Interviewer: The target is the plasmid stabilization system protein ParE from Hyphomicrobiales: MTKFTPTAAAFIRKERSYLIGNSRAAARRFVEDIGSVVRMLNEYPQAGAELDLLKGTPLQGVRRWVKGNYTFDYELDAEGEAVVILVRHHAQDDPFLTYEPDDNEDCDP

The starting antibody Fv is: VH: QVQLQQSGAELVRPGTSVKVSCKASGYTFTDNDMEWIKQRPGQGLEWIGVISPLLDLANYNEKFRVKATLTADKSSSTAYMQLSSLTSDDSAVYFCAREDADYWGQGTLVTVSA VL: DIVMTQAAPSVPVTPGESVSISCRSSKSLDNSDGSQSLFWFLQRPGQSPQVLIYRASIRFSGVPDRFSGSGSGTAFTLRISRVEAEDVGVYYCMQNLIAPLTFGSGTRLEIK

The predicted pose of the binder on its target:
């Protein structure tokens, strides 16, 4: 069963609240698109493409699926089931393009 | 045929809570969100909020954000609304309605009386 | 919030005649696809509301053709031709363009 991290769930809640206040039709489509992604990832958790730019980092193994105007980044848990870690709208910057593990590196003087 | 069957009338005391159920049949429960609507004499119809059974996610009218809690149980195809800290202003008929208000439950009368 | 106004709290009608019920919104209810996010409901005494018209002008399944809706932007009309005794009740307009959903105050149809 596909799961959502607190960060991904918070985005979904915020986005639906925004859409309902601006277009109930868009809010309905958003719910339908999330449902489609959940059903797809339940059956085919490995269908998303692995993000090559994350290889060799602590985020290695993150996969990506696109539906509608949104990108779903997820990883597989120990049982091989999808855990969605990030959902973003395509108008937003891709946070993985600027990901650096600085917080865990020693700084040179 | 789409049917929304609500739980029966409630007579409750101020300061308590009540939970109203809405059992859906005749369609796939997760295909549509469920609206909740309050009707009081002289105050008309007020939208309380919406629950998405698919996402287990509720959005609320700000007026009811603290008063109401919307949930859904996919296994029983039943939506729930809990009202907390009841006062006489909460006495009303409460309806569930399938999203876009195309099919309505029969209504549940809640009476808050000291 | 979008305010929905039904100026007439009641409308008397003689059976067999026609009547129009008006509804205005504080904001345009037009969608980008040319449709209108406006519903009409009838609530008969002791019953829940039932939908009559959606998208301002489309009759819901099973609704007699003597009910018709019209309008766009901020002004809408429900017309009932050849009024029958079973048409007695309160008529509400509602917008579903944006949350919160909002309703008019209702117009009671009364048979003279």

Designer: Every structure here is a computed model, and every binding outcome is a prediction drawn from it.

Interviewer: With the heavy (H:) and light (L:) chains each numbered sequentially, the first round changes H:leucine 54 to tyrosine, H:leucine 57 to glutamine and L:asparagine 96 to leucine. What happens?

Designer: H:Leu54 rests against Val31 and Gly35 of the target, whose residues carry no prefix. H:Leu57 meets Arg13 and Arg16, and L:Asn96 meets Arg24. The variant comes out far behind the starting design in the prediction. It has no reliable pose, and the three effects cannot be separated.

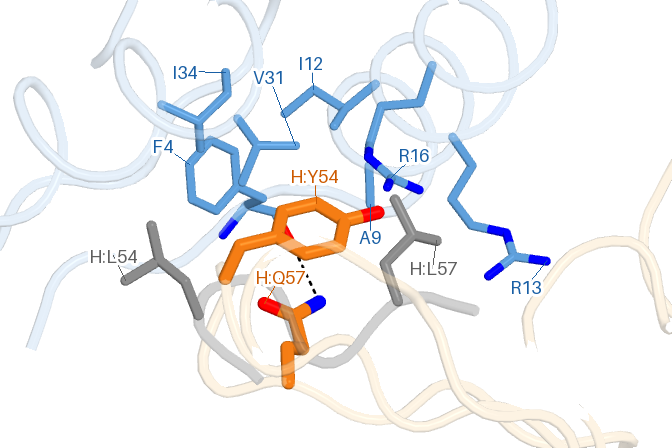
H:leucine 54 to tyrosine and H:leucine 57 to glutamine near Arg13, Arg16 and Val31, with old side chains gray, new ones orange and target residues blue. The close-ups each come from a single predicted structure, whose polar contacts are dashed; the text counts only contacts that most of the models share.

Interviewer: What about L:isoleucine 58 to asparagine with L:asparagine 96 to serine?

Designer: L:Ile58 has no lasting target contact, while L:Asn96, in CDR-L3, lies against Arg24. The pair outperforms the start in silico and becomes the template, the design that further mutations build on. L:Ser96 makes a backbone hydrogen bond to Arg24, H:Asp100 gains a salt bridge to that arginine, and L:Asn58 stays off the interface. The smaller serine may let Arg24 settle better, though neither mutation is tested alone.

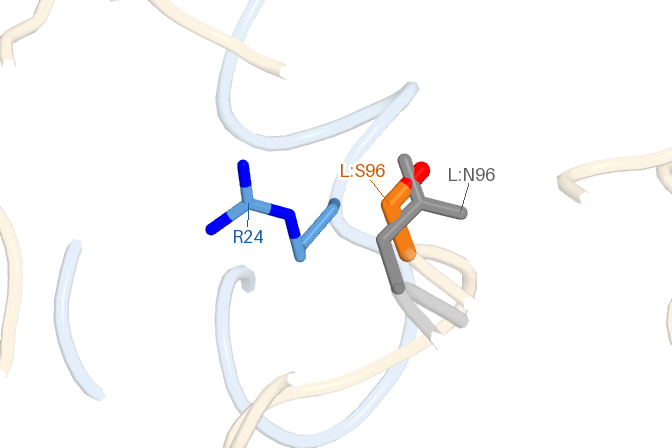
L:asparagine 96 to serine, beside Arg24.

Interviewer: And L:leucine 101 to phenylalanine?

Designer: L:Leu101, also in CDR-L3, presses against Arg24. This single mutation underperforms badly in silico, leaving no dependable model of the complex. The larger, rigid ring probably crowds the space that Arg24 occupies.

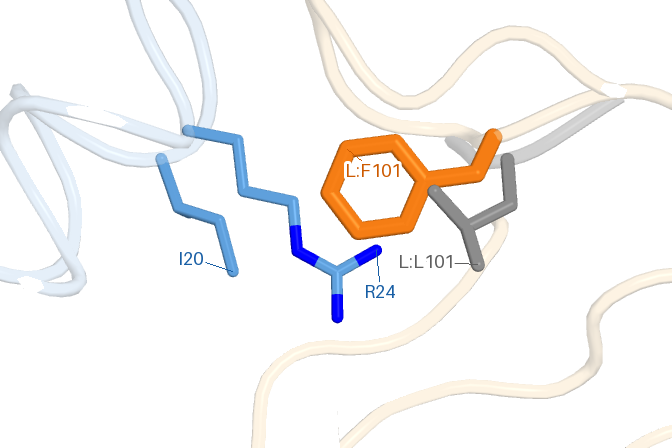
L:leucine 101 to phenylalanine, with Ile20 and Arg24.

Interviewer: The next round combines H:leucine 55 to arginine, H:glutamate 99 to aspartate and L:leucine 97 to tyrosine.

Designer: In the template, H:Leu55 sits among Ile12, Val31 and Ile34. H:Glu99 lies along Arg28 and forms a salt bridge with it, and L:Leu97 shares a backbone hydrogen bond with Arg24. The prediction puts this variant far behind, without a trustworthy pose. Pushing a charge into the hydrophobic patch is a plausible cause, but the other mutations could contribute.

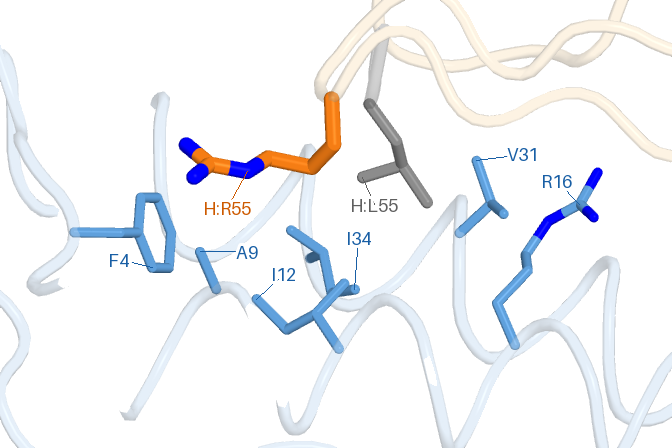
H:leucine 55 to arginine, near Ile12, Val31 and Ile34.

Interviewer: How do H:aspartate 33 to glycine, H:asparagine 59 to aspartate and H:aspartate 100 to glutamate fare?

Designer: H:Asp33 forms a salt bridge with Arg16. H:Asn59 hydrogen-bonds to Arg16 and Ser17 and touches Ile20, and H:Asp100 pairs with Arg24 and Arg28. Together the mutations underperform by a wide margin in silico.

H:Gly33 makes no stable contact, H:Asp59 keeps only Ile20, and L:Ser96 loses its bond to Arg24. H:Glu100 retains both salt bridges, and new ones join H:Asp31 to Arg39 and H:Glu99 to Arg24. Extra charge pairs apparently cannot replace the lost bonds, most of them around Arg16 and Ser17.

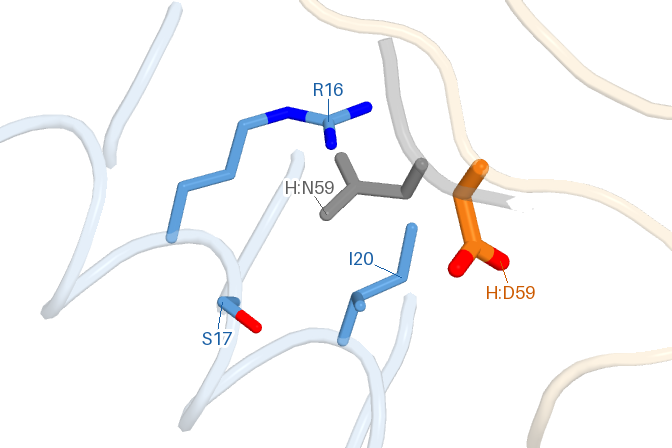
H:asparagine 59 to aspartate, with Arg16, Ser17 and Ile20.

Interviewer: What comes of H:leucine 57 to proline with H:aspartate 100 to threonine?

Designer: H:Leu57 leans on Arg13 and Arg16, and H:Asp100 bridges Arg24 and Arg28. The pair falls far behind in the prediction, and its placement on the target is uncertain. Proline may distort CDR-H2, while threonine removes a charge facing two arginines. Either could be responsible.

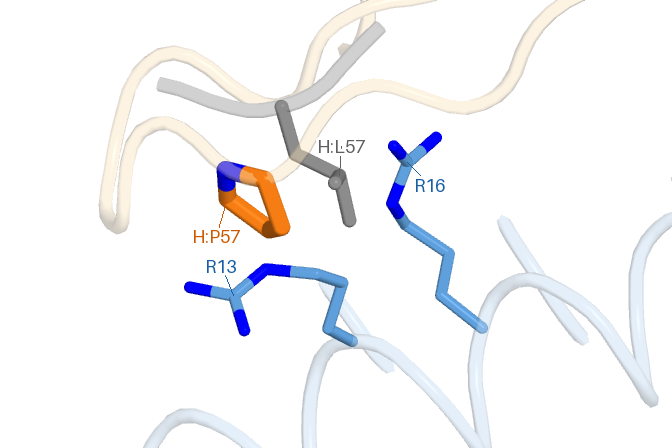
H:leucine 57 to proline, beside Arg13 and Arg16.

Interviewer: Then H:glutamate 35 to glutamine, L:leucine 97 to phenylalanine and L:isoleucine 98 to threonine?

Designer: H:Glu35 holds Arg24 by a salt bridge, L:Leu97 bonds to its backbone, and L:Ile98 covers Gly21 and Asn22. In silico, the variant greatly underperforms the template, and no convincing pose emerges. Neutralizing a partner of Arg24 may be costly, although this round does not isolate that effect.

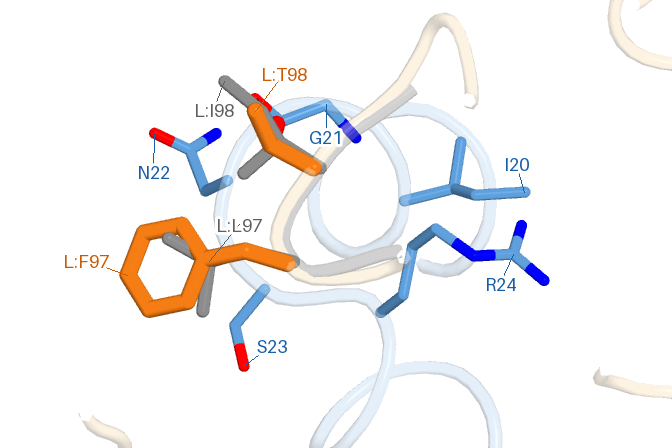
L:isoleucine 98 to threonine and L:leucine 97 to phenylalanine, along the target from Ile20 to Arg24.

Interviewer: What about L:serine 96 to asparagine with L:leucine 101 to phenylalanine?

Designer: Both positions engage Arg24, the serine through a backbone hydrogen bond and the leucine through packing. This comes out far behind in the prediction, with no reliable complex. Restoring the original asparagine does not rescue the phenylalanine, which fits the idea that the ring is too bulky here.

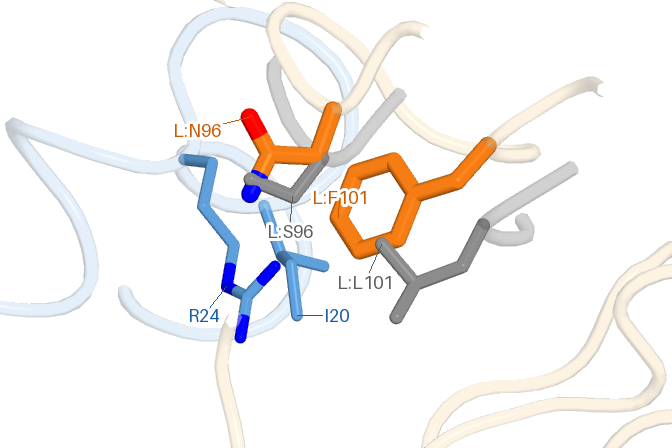
L:leucine 101 to phenylalanine and L:serine 96 to asparagine, with Ile20 and Arg24.

Interviewer: And H:glutamate 35 to leucine, by itself?

Designer: That CDR-H1 glutamate pairs with Arg24. Replacing it puts the design far behind in the prediction and leaves its pose unresolved. Leucine can neither balance the arginine's charge nor accept hydrogen bonds with its side chain. The earlier glutamine variant also lacks the charge, so an acid is probably needed here.

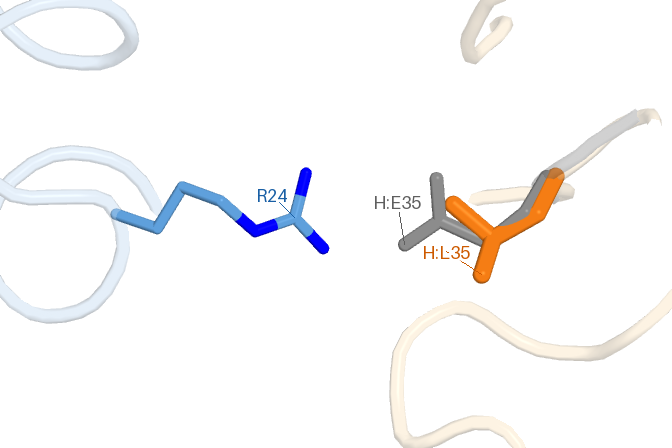
H:glutamate 35 to leucine near Arg24, with the variant laid onto the template's pose.

Interviewer: What does L:leucine 97 to valine do?

Designer: L:Leu97 hydrogen-bonds to Arg24, backbone to backbone. Valine comes out about level in the prediction, so the template keeps leucine. The bond persists, presumably because it does not use the side chain. Whether aromatics fit remains open, since tyrosine and phenylalanine appear only alongside other mutations.

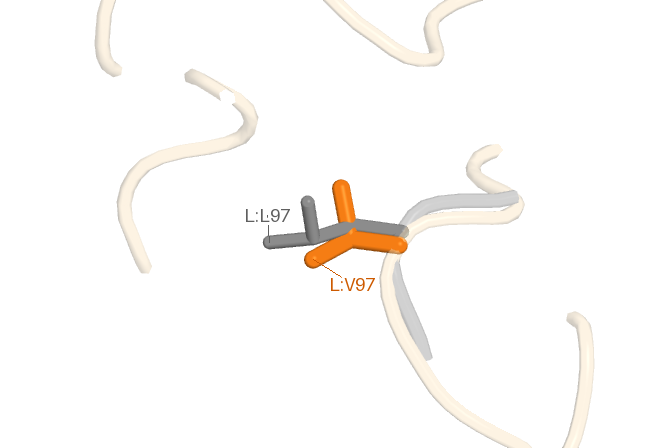
L:leucine 97 to valine, with no target residue close enough to be drawn.

Interviewer: How about H:serine 52 to asparagine?

Designer: H:Ser52, in CDR-H2, only grazes Arg16 and Val31. Asparagine comes out ahead in the prediction and joins the template. It now packs against Val31, while H:Leu54 loosens from Val31 and H:Leu55 loses Ile12. The longer side chain may fill a gap, but this exchange of contacts does not fully explain the gain.

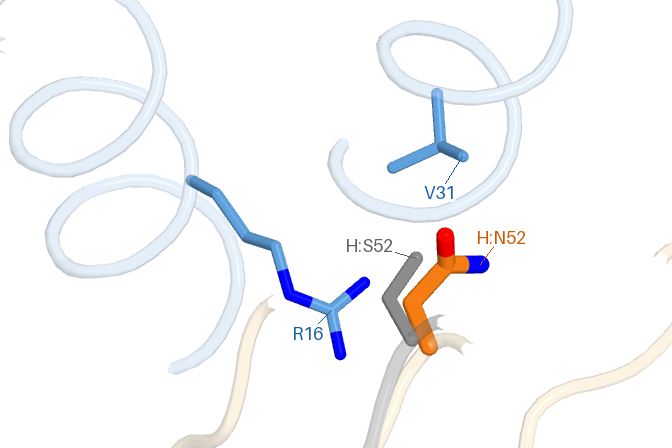
H:serine 52 to asparagine, with Arg16 and Val31.

Interviewer: Next come H:valine 50 to phenylalanine and H:aspartate 100 to glutamate.

Designer: H:Val50 just brushes Arg16 and Ile20, and H:Asp100 pairs with Arg24 and Arg28. The variant underperforms heavily in silico and cannot be placed with confidence. The ring may lack room. Glutamate can keep both salt bridges, as seen earlier, yet both variants carrying it fall far behind, so it remains a suspect too.

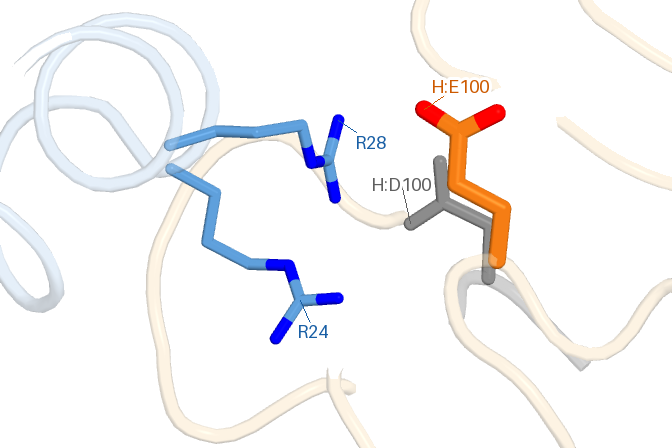
H:aspartate 100 to glutamate near Arg24 and Arg28, with the variant laid onto the template's pose.

Interviewer: What of H:asparagine 52 to alanine with H:glutamate 99 to aspartate?

Designer: H:Asn52 touches Val31, and H:Glu99 both packs and pairs with Arg28. The variant roughly ties in silico, and the template is unchanged. Both new residues keep those contacts, and H:Leu54 regains Val31. The shorter acid seems able to serve Arg28, at least alongside H:Ala52.

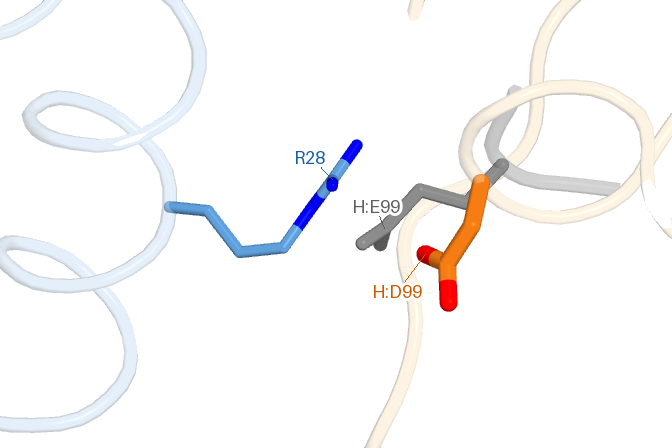
H:glutamate 99 to aspartate, beside Arg28.

Interviewer: And H:asparagine 52 to lysine with H:leucine 55 to phenylalanine?

Designer: Both old residues contact Val31, and H:Leu55 also reaches Ile34. The prediction leaves this pair far behind, with no credible pose. Lysine would bring positive charge near Arg16, and phenylalanine may overfill the hydrophobic patch. Their separate effects are unknown.

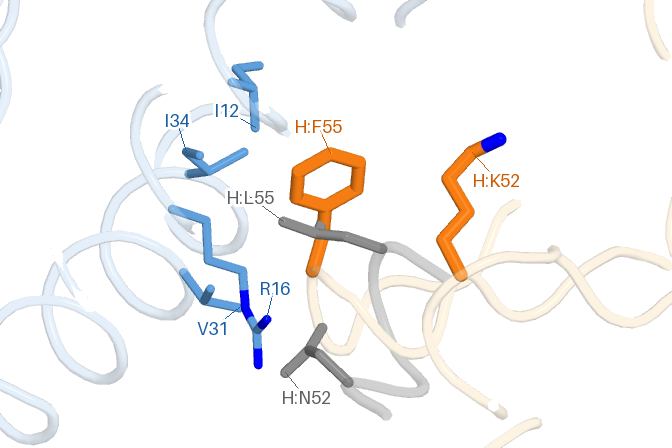
H:leucine 55 to phenylalanine and H:asparagine 52 to lysine, near Ile12, Arg16, Val31 and Ile34.

Interviewer: What happens with H:leucine 54 to phenylalanine, H:aspartate 102 to threonine and L:isoleucine 98 to arginine?

Designer: H:Leu54 now only skims Val31 and Gly35, H:Asp102 has no consistent target contact, and L:Ile98 lies over Gly21 and Asn22. This combination outperforms the template in silico and replaces it. H:Phe54 rests on Ile34 and Gly35, L:Arg98 keeps the isoleucine's contacts, and H:Thr102 stays off the interface. The ring may suit the flat spot that glycine leaves on the helix, but no single mutation can take the credit.

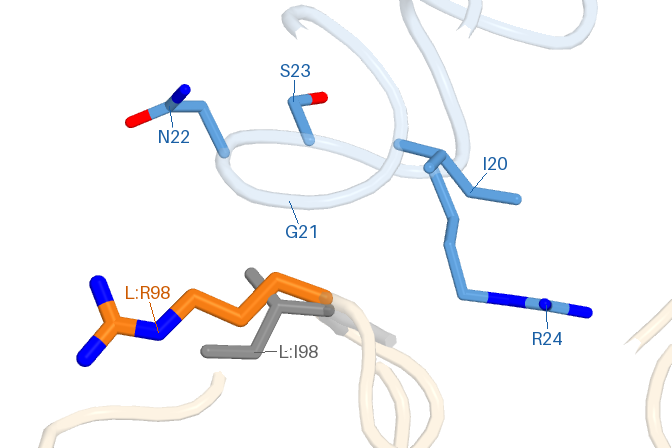
L:isoleucine 98 to arginine, with Gly21, Asn22 and their neighbors.

Interviewer: Which design is best overall?

Designer: That one, which comes out far ahead of the start in the prediction and has a confidently modeled interface. It carries H:Asn52, H:Phe54, H:Thr102, L:Asn58, L:Ser96 and L:Arg98: VH: QVQLQQSGAELVRPGTSVKVSCKASGYTFTDNDMEWIKQRPGQGLEWIGVINPFLDLANYNEKFRVKATLTADKSSSTAYMQLSSLTSDDSAVYFCAREDATYWGQGTLVTVSA VL: DIVMTQAAPSVPVTPGESVSISCRSSKSLDNSDGSQSLFWFLQRPGQSPQVLIYRASNRFSGVPDRFSGSGSGTAFTLRISRVEAEDVGVYYCMQSLRAPLTFGSGTRLEIK

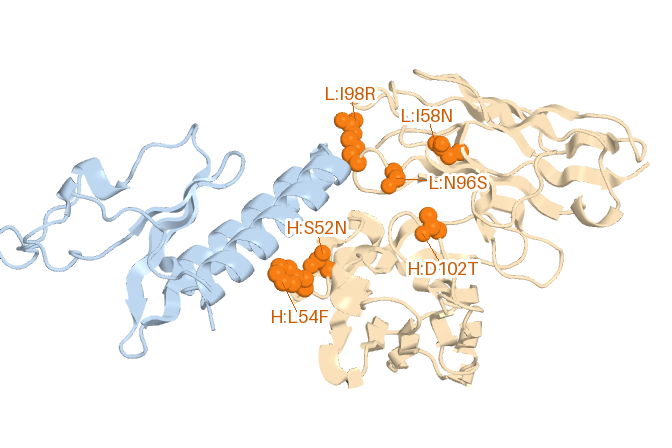
The final complex, with the target pale blue, the binder pale orange and side chains that differ from the start as orange spheres.

Interviewer: So what does this target want from a binder?

Designer: The predictions favor acids facing its helical arginines: H:Asp33 for Arg16, H:Glu35 for Arg24, glutamate or perhaps aspartate at H:99 for Arg28, and H:Asp100 for both Arg24 and Arg28. Around Arg24 they favor leucine at L:101 and probably a small serine at L:96. L:Leu97 and L:Ala99 supply backbone bonds to Arg24 and Ile20, and H:Asn59 supplies a hydrogen bond to Ser17. Valine is tolerated at L:97, and either isoleucine or arginine at L:98 covers Gly21 and Asn22.

They also favor close packing from CDR-H2, with modestly sized H:Asn52 on Val31, hydrophobic H:Phe54 and H:Leu55 over Ile12, Val31, Ile34 and Gly35, and H:Leu57 along Arg13 and Arg16.

The clearest things to avoid are leucine in place of H:Glu35 and phenylalanine at L:101. Combined mutations suggest, less firmly, avoiding positive charge at H:52 or H:55, proline at H:57, and the loss of Arg16's polar partners.